Target, a DUF5069 domain-containing protein from Verrucomicrobiota: MRHLGSKGSWCRVEALVPRVQCWLQVALTEFLPGFNYKYMSEIIYPRSPRETMSGWVYLPRFVDKIRLHLAGKLPPDYQHNFTKGFDGSWLQAAGVTAEQMIEVVKNSVTDGQVADWVAKNIKKSDAEKTAFRDFVLKRGTEGGEITERLNMRKKESGLEHRNDITTFVDYIDADEKRI

Starting design, a 68-residue minibinder: SQREYDQRELEYYQAILHRLIRRLLRALDRVEAAGTASEEQEREIAKLQALIMHAIAEIQYYQERLAQ

Computed backbone of the complex, before any changes:
Amino acid sequence: MRHLGSKGSWCRVEALVPRVQCWLQVALTEFLPGFNYKYMSEIIYPRSPRETMSGWVYLPRFVDKIRLHLAGKLPPDYQHNFTKGFDGSWLQAAGVTAEQMIEVVKNSVTDGQVADWVAKNIKKSDAEKTAFRDFVLKRGTEGGEITERLNMRKKESGLEHRNDITTFVDYIDADEKRI
Amino acid sequence: SQREYDQRELEYYQAILHRLIRRLLRALDRVEAAGTASEEQEREIAKLQALIMHAIAEIQYYQERLAQ
């Protein structure tokens, strides 16, 4: 298995990039037939977790995820986490179910329509929204298992040398090439 | 149940595999844009390849358990 493509027997391309691309295709075909990854070069990313809508940090990103989900264009790894993690944290903080928010976005054309619904129907104080903002923007700095998970994600992505990545929000922005 | 646990583990490693592949493709894009790869970039690519093979092995393990 580890010599797969390493000897070039399957992938007779001398240049690094085409050789690794060929290796990837061969490995997936051999070991996980039917696994589709080719659309990944055309991934549409949701907005940064730092963006704000109706006083809620993160909300624009969740709205984008919902739109991509409804269009069938949310990548599989994003689909796996859809409505979980920060999505779920916002739903809990706002007192809204995933099904309810999906329906709101489905029946809206513009961000303004979504923002208006949120402002009208979610009765949370500025203090509560600030608490949620602080939670999101500081996630990963808590120490323990959460910080260890962030460090693991950084290591997996070759970002362990980036001392400017101290939160999951930083990590997401770096991983999606915004920083 | 054990079957529910195995299904959750399968889905976890499938998501991990997708993330690893995305990171590999982006690392390759950076090398292609630069026209060359540094030793550090080559090590990153090799590490991602190893992690991908591990994730594939985990997926196969849980697929086999769920097939019985």
């Amino acid at each position: 298995m580890r010599h797969l493509g390493s000897k070039g027997s399957w992938c007779r391309v001398e240049a690094l990039v085409p050789r690794v691309q060929c290796w990837l295709q061969v490995a997936l075909t051999e070991f996980l037939p039917g696994f589709n990854y080719k659309y990944m070069s055309e991934i549409i990313y949701p907005r940064s977790p730092r963006e704000t809508m109706s006083g809620w940090v993160y909300l624009p990103r969740f709205v984008d995820k919902i739109r991509l989900h409804l269009a069938g264009k949310l990548p599989p790894d994003y689909q796996h986490n859809f409505t979980k993690g920060f999505d779920g944290s916002w739903l809990q903080a706002a007192g809204v179910t995933a099904e309810q928010m999906i329906e709101v976005v489905k029946n809206s054309v513009t961000d303004g329509q979504v923002a208006d619904w949120v402002a009208k129907n979610i009765k949370k104080s500025d203090a509560e929204k600030t608490a949620f903002r602080d939670f999101v923007l500081k996630r990963g700095t808590e120490g323990g298992e959460i910080t260890e998970r962030l460090n693991m994600r950084k290591k997996e992505s070759g970002l362990e040398h980036r001392n400017d990545i101290t939160t999951f929000v930083d990590y997401i922005d770096a991983d999606e090439k915004r920083i | 149940s054990q079957r529910e646990y195995d299904q959750r583990e399968l889905e976890y490693y499938q998501a991990i595999l997708h993330r690893l592949i995305r990171r590999l493709l982006r690392a390759l894009d950076r090398v292609e844009a630069a026209g060359t790869a540094s030793e550090e970039q080559e090590r990153e690519i090799a590490k991602l390849q190893a992690l991908i093979m591990h994730a594939i092995a985990e997926i196969q393990y849980y697929q086999e358990r769920l097939a019985q």

The binder lays two helices across the site. The first meets a nonpolar stretch of the target (Val17, Val20, Leu24, Leu28), a loop carrying Phe35 and Tyr37, and an acidic region around Asp77 and Asp175. The second covers the target's Val20, Trp23, Phe31 and Leu32.

All structures and binding effects here are computed estimates that experiments would have to confirm. Each candidate is built on the working design, the best so far, and replaces it only if predicted to bind better.

## Candidate 1

With isoleucine 45 swapped to lysine, predicted binding is far weaker than for the working design. Ile45, on the second helix, rests against the target's Val20, whereas lysine finds no lasting partner. The binder's Leu24 also loses Val20, suggesting that a charge here unsettles the surrounding nonpolar packing.

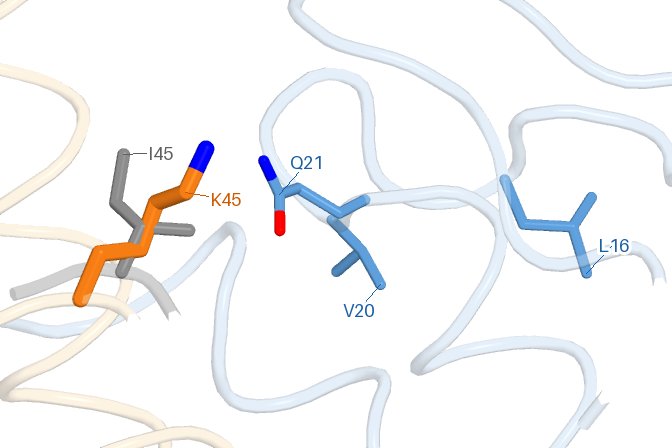
Isoleucine 45 to lysine near the target's Leu16, Val20 and Gln21, with the old side chain gray, the new one orange and target residues blue. Only one of the repeated predictions is pictured each time, with dashes for its possible hydrogen bonds; the text follows the consensus of the predictions, so the two can differ.

## Candidate 2

Leucine 25 to tyrosine computes as roughly flat for binding. On the first helix, Leu25 only grazes the target's Leu24, Tyr37 and Met40, while tyrosine settles against Leu24, Tyr37 and Tyr39. The binder's His18 and Ile21 lose the target's Met40, which may offset the gain.

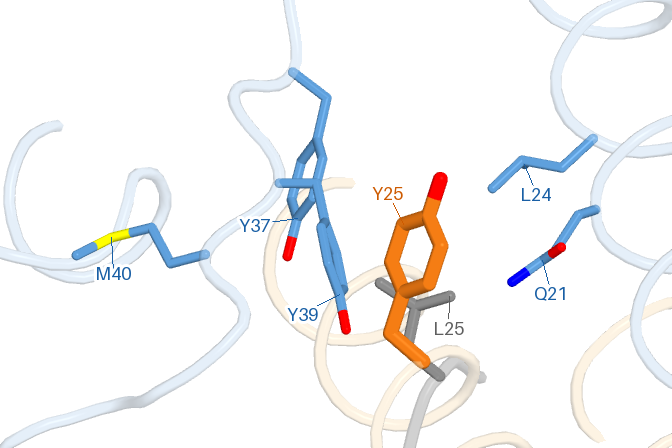
Leucine 25 to tyrosine beside the target's Leu24, Tyr37, Tyr39 and Met40.

## Candidate 3

Relative to the working design, isoleucine 21 to leucine seems to leave predicted complex formation unaffected. This first-helix residue keeps the target's Leu24, Phe35 and Met40 but gives up Leu28 and Tyr37. An aliphatic side chain of the same size appears to serve about equally well.

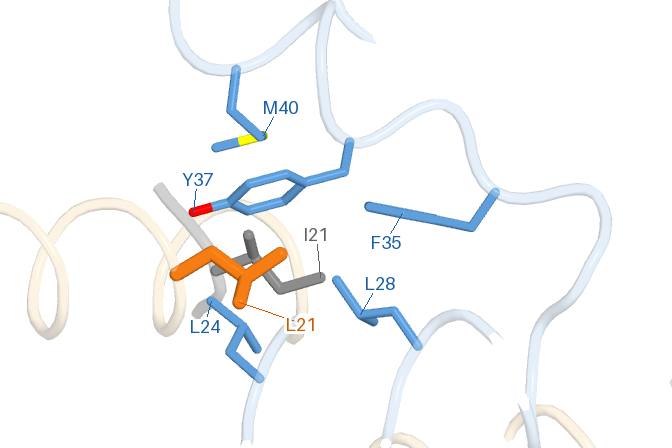
Isoleucine 21 to leucine among the target's Leu24, Leu28, Phe35, Tyr37 and Met40.

## Candidate 4

With histidine 18 swapped to asparagine, predicted binding is stronger. His18, on the first helix, touches the target's Phe35, Met40, Pro76 and Asp77. Asparagine leans on Tyr37 instead, and the binder's Arg19 gains a salt bridge to Asp77. The smaller side chain may make room for that pairing, although some packing is lost elsewhere. This becomes the working design.

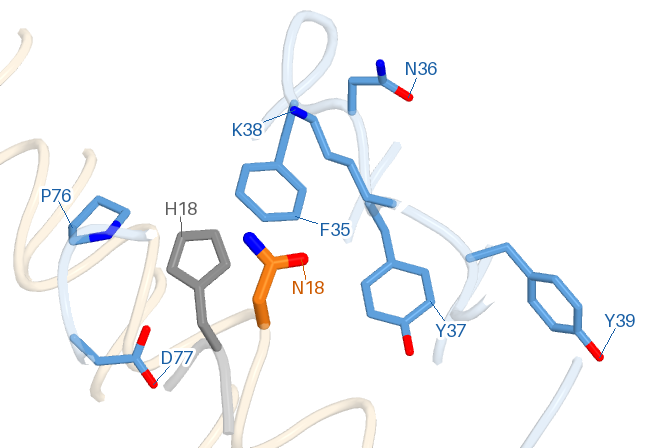
Histidine 18 to asparagine near the target's Phe35, Tyr37, Pro76 and Asp77.

## Candidate 5

Leucine 17 to phenylalanine computes as strongly negative for binding. Leu17 touches the target's Phe35, and the ring adds Leu28 and Leu32. However, the binder's Ile21 loses Leu28, and both it and Asn18 shift from Tyr37 to Met40. The extra bulk probably displaces its neighbors on the first helix.

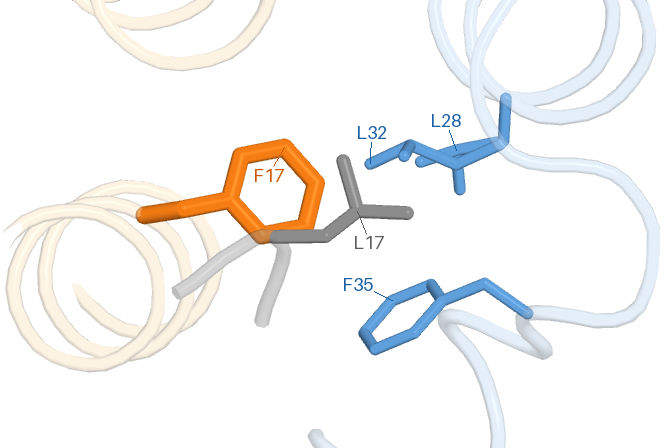
Phenylalanine replacing leucine 17 beside the target's Leu28, Leu32 and Phe35.

## Candidate 6

Together, glutamate 40 to arginine and alanine 57 to glycine seem to leave predicted complex formation unchanged. Both lie on the second helix. Position 40 has no regular target partner before or after, and glycine gives up only a faint contact with the target's Arg2.

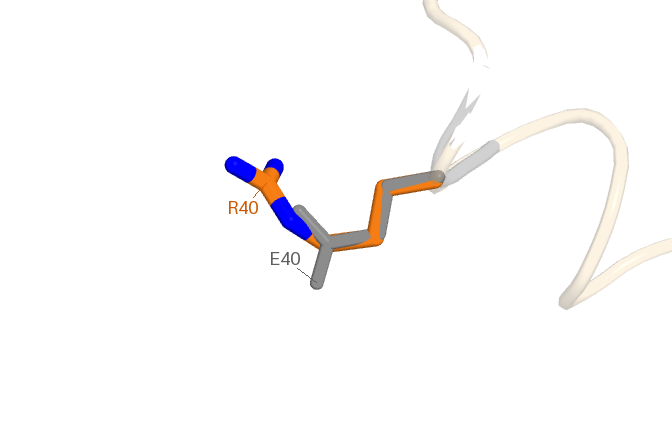
Glutamate 40 to arginine, with the old binder overlaid on the new pose and no target residue near enough to draw.

## Candidate 7

With leucine 28 swapped to tryptophan and tyrosine 61 to glutamate, predicted binding is weaker. Leu28 lies against the target's Val17 and Val20, but tryptophan keeps only Val20. The pose shifts, separating the binder's Val31 from Val17 and Ile45 from Val20. Crowding by the large ring is plausible, since position 61 holds no contact in either form, but the swaps are not tested separately.

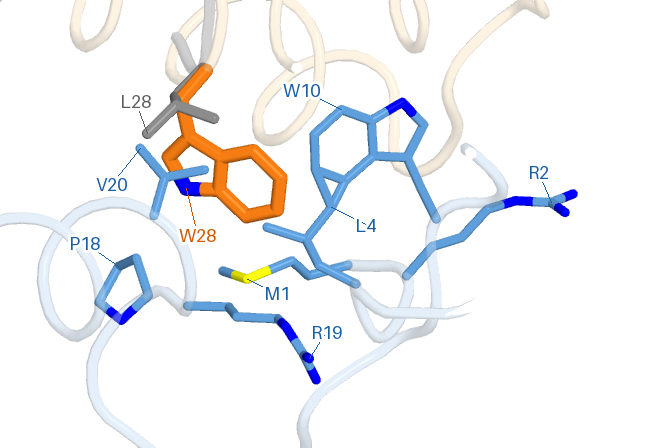
Leucine 28 to tryptophan near the target's Trp10, Pro18 and Val20, with the old binder overlaid on the new pose.

## Candidate 8

Isoleucine 21 to arginine computes as strongly negative for binding. In the working design, Ile21 nestles against the target's Leu24, Leu28 and Tyr37. Arginine yields no reliable model of the complex, probably because this greasy patch cannot accommodate a long, charged side chain.

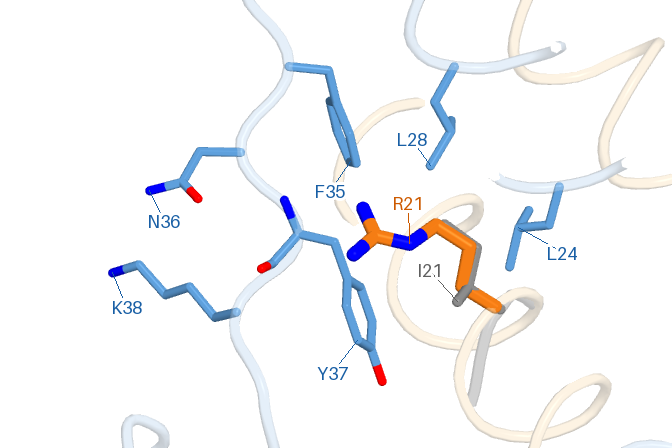
Isoleucine 21 to arginine, overlaid on the earlier pose near the target's Leu24, Leu28, Phe35 and Tyr37.

## Candidate 9

Isoleucine 21 to glutamate seems to strongly disfavor the predicted complex. Again no trustworthy pose emerges. With either charge giving this result, the likely cost is burying a charged group against the target's Leu24 and Leu28.

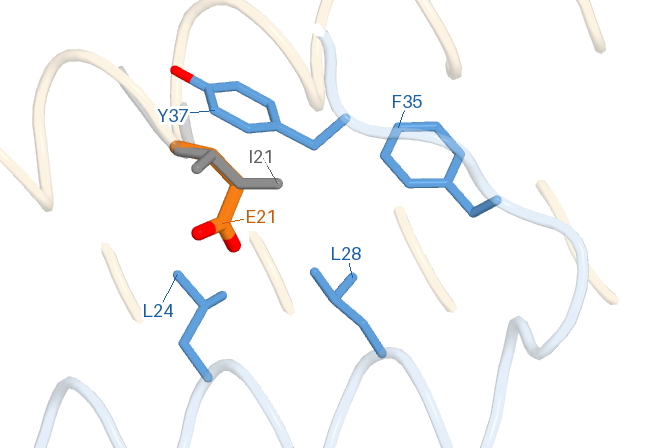
Isoleucine 21 to glutamate, overlaid on the earlier pose beside the target's Leu24, Leu28, Phe35 and Tyr37.

## Candidate 10

With arginine 22 swapped to serine, predicted binding is about the same. Arg22, on the first helix, hydrogen bonds to the target's Tyr45 and forms a salt bridge with Asp175, and serine does neither. The binder's Arg19 gains a hydrogen bond to the target's Tyr78, which may compensate.

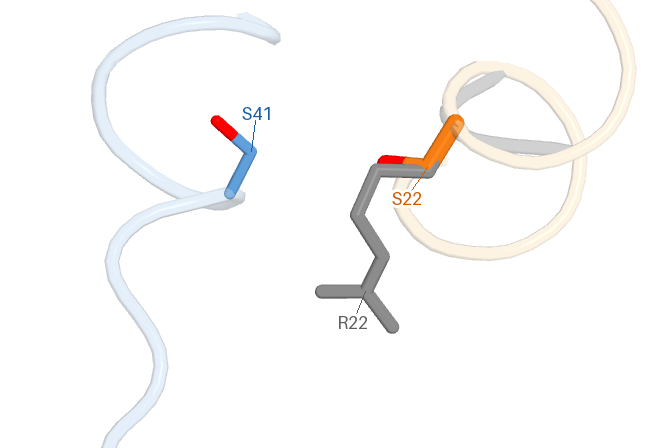
Arginine 22 to serine near the target's Ser41, with the old binder overlaid on the new pose.

## Candidate 11

Arginine 26 to aspartate computes as flat for binding. One turn further along the helix, Arg26 sits against the target's like-charged Lys177, and aspartate turns that encounter into a salt bridge. The cost of stripping water from both charges may cancel the attraction.

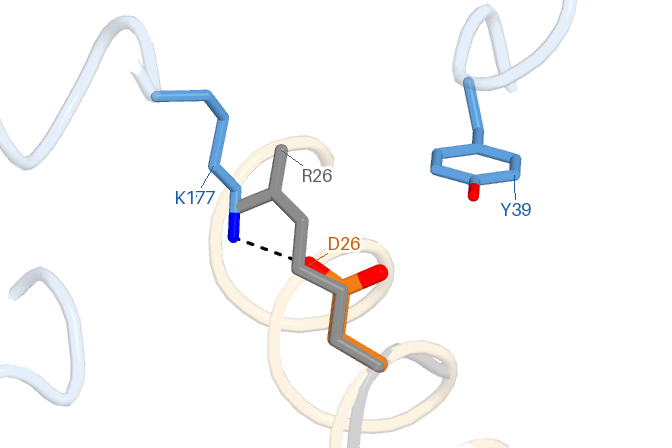
Arginine 26 to aspartate near the target's Tyr39 and Lys177, with the old binder overlaid on the new pose.

## Candidate 12

Together, isoleucine 16 to leucine and arginine 19 to lysine seem to favor the predicted complex. Ile16 has no consistent partner, whereas leucine reaches the target's Glu156. Lys19 gives up arginine's salt bridge to Asp77 but still touches it, while pairing with Asp175 and hydrogen bonding to Ser157. The binder's Arg22 now bridges to Asp77.

The first helix's positive charges may be better distributed over the acidic region, though neither swap can be credited alone. Both enter the working design.

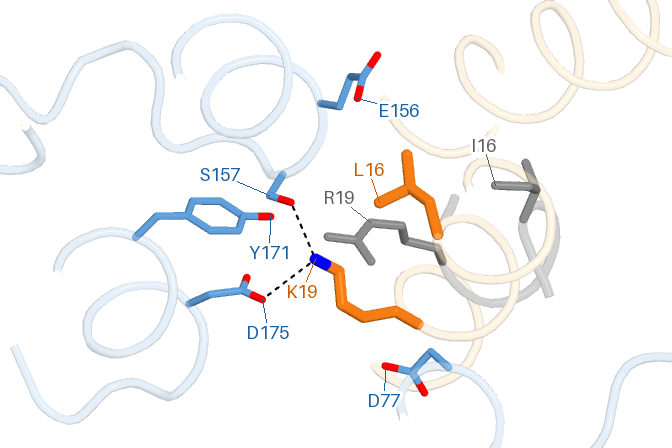
Arginine 19 to lysine and isoleucine 16 to leucine near the target's Asp77, Glu156, Ser157 and Asp175.

## Candidate 13

With isoleucine 21 swapped to phenylalanine and alanine 57 to glutamate, predicted binding is far weaker. The ring keeps the target's Leu24, Leu28 and Tyr37 and adds Phe35, while glutamate loses alanine's glancing contact with Met1. These contacts do not explain the drop, and either swap could be responsible.

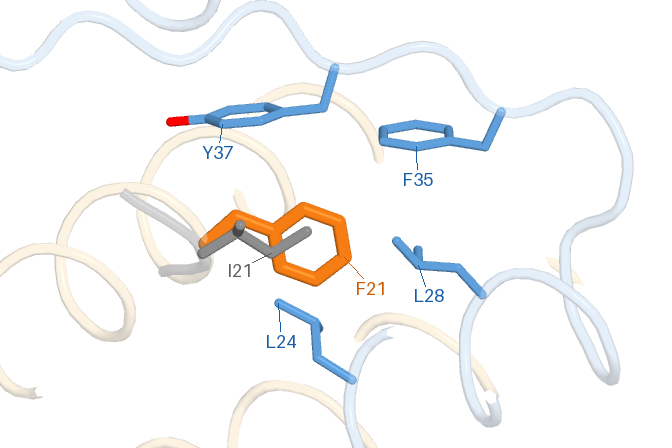
Isoleucine 21 to phenylalanine among the target's Leu24, Leu28, Phe35 and Tyr37.

## Candidate 14

Leucine 25 to histidine computes as strongly negative for binding. Leu25 now lies against the target's Tyr37 and Tyr39, as does histidine, but the binder's Arg23, Arg26 and Lys47 lose hydrogen bonds to the target backbone at Asp175, Ser41 and Gly158, respectively. Tyrosine was tolerated in an earlier design, so histidine's polarity is a likelier problem than its ring.

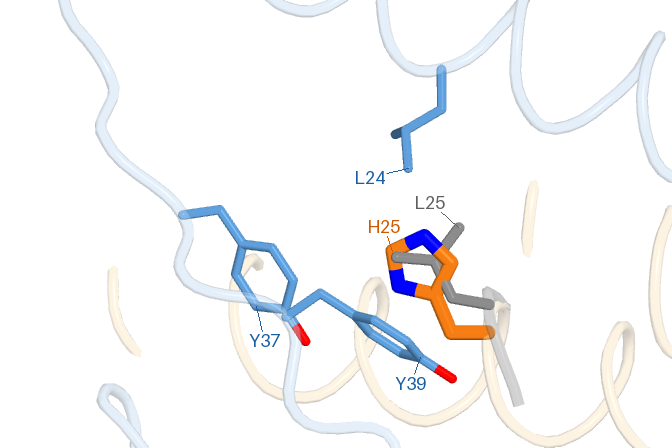
Leucine 25 to histidine beside the target's Leu24, Tyr37 and Tyr39.

## Candidate 15

On its own, isoleucine 21 to phenylalanine seems to strongly disfavor the predicted complex, so the earlier drop need not involve Glu57. The ring touches the same target residues as isoleucine, while the binder's Arg26 loses its bond to the target's Ser41 backbone. The contacts say little, but the space probably suits a compact aliphatic group better than a rigid ring.

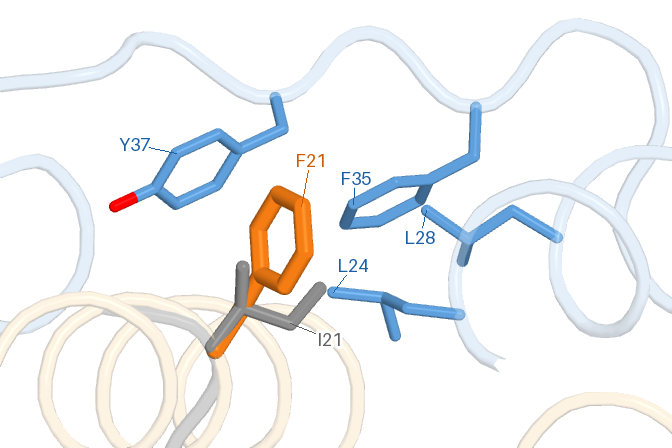
Phenylalanine replacing isoleucine 21 near the target's Leu24, Leu28, Phe35 and Tyr37.

## Candidate 16

With glutamine 63 swapped to isoleucine, predicted binding is weaker. Gln63, late in the second helix, brushes the target's Leu32, and isoleucine makes no lasting contact. Farther away, the binder's Lys47 trades the target's Gly158 for a salt bridge to Glu160. The cause of the decline is unclear.

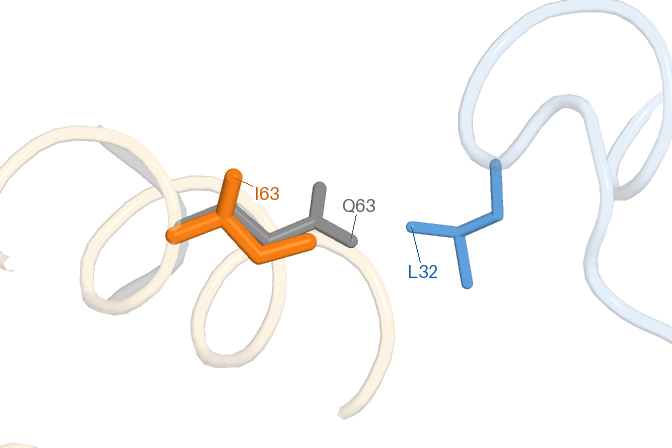
Glutamine 63 to isoleucine near the target's Leu32.

## Candidate 17

Lysine 47 to phenylalanine computes as strongly negative for binding. Lys47 reaches from the second helix to hydrogen bond with the target's Gly158 backbone. Phenylalanine cannot donate that bond and only skims Lys155. The binder's Tyr12 and Tyr13 also lose their hydrogen bonds to Glu156, suggesting that this whole polar edge loosens.

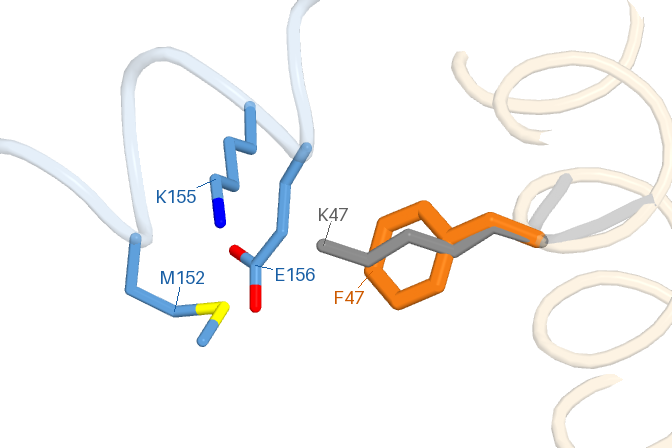
Lysine 47 to phenylalanine near the target's Met152, Lys155 and Glu156, with the old binder overlaid on the new pose.

## Candidate 18

Asparagine 18 to aspartate seems to strongly disfavor the predicted complex. Aspartate keeps the target's Tyr37 and adds Pro76, while the binder's Arg26 loses its bond to Ser41. The two side chains are nearly the same shape, so the likely problem is a negative charge close to the target's Asp77.

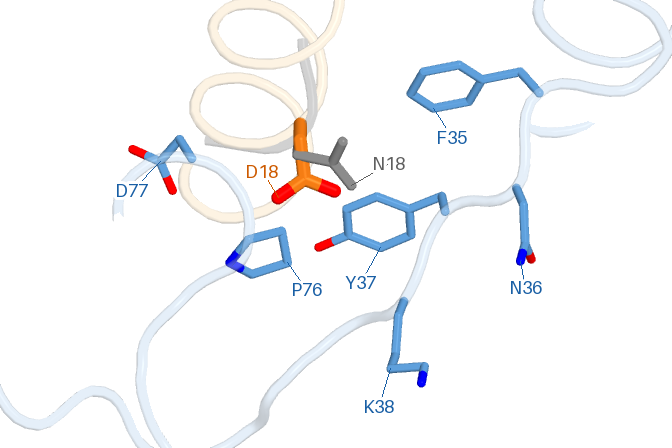
Asparagine 18 to aspartate near the target's Tyr37, Pro76 and Asp77.

## The resulting design

The best design is candidate 12, which carries histidine 18 to asparagine, isoleucine 16 to leucine and arginine 19 to lysine. It is predicted to bind far better than the starting design, with a confidently modelled interface.

Final sequence: SQREYDQRELEYYQALLNKLIRRLLRALDRVEAAGTASEEQEREIAKLQALIMHAIAEIQYYQERLAQ

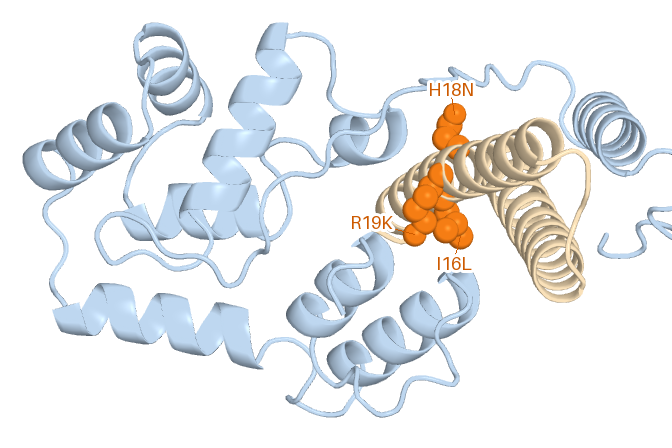
The final complex, with the target pale blue, the binder pale orange and side chains that differ from the start as orange spheres.

## What the target wants

On the nonpolar face, the predictions favor moderately sized aliphatic side chains. Binder position 21 takes isoleucine or leucine against the target's Leu24, but neither a charge nor phenylalanine. Ile45 over Val20 and Leu17 beside Phe35 are worth keeping, as is probably Leu28. Position 25 accepts leucine or tyrosine against the target's Tyr37 and Tyr39. The binder's Ile52, Met53, Ile56 and Ile59 cover the target's Trp23, Phe31 and Leu32, but remain untested.

On the polar side, the predictions favor a small, neutral asparagine at 18, Leu16 together with Lys19 toward the target's Glu156 and Asp175, and Lys47 reaching the Gly158 backbone. Positions 22 and 26 look more forgiving, though they were varied only before Lys19 arrived.

The models argue against charge in the nonpolar patch, an acid at 18, histidine at 25, isoleucine at 63 and phenylalanine at 17, 21 or 47. Added contacts are a poor guide here, since a larger side chain can touch more of the target and still lower predicted binding.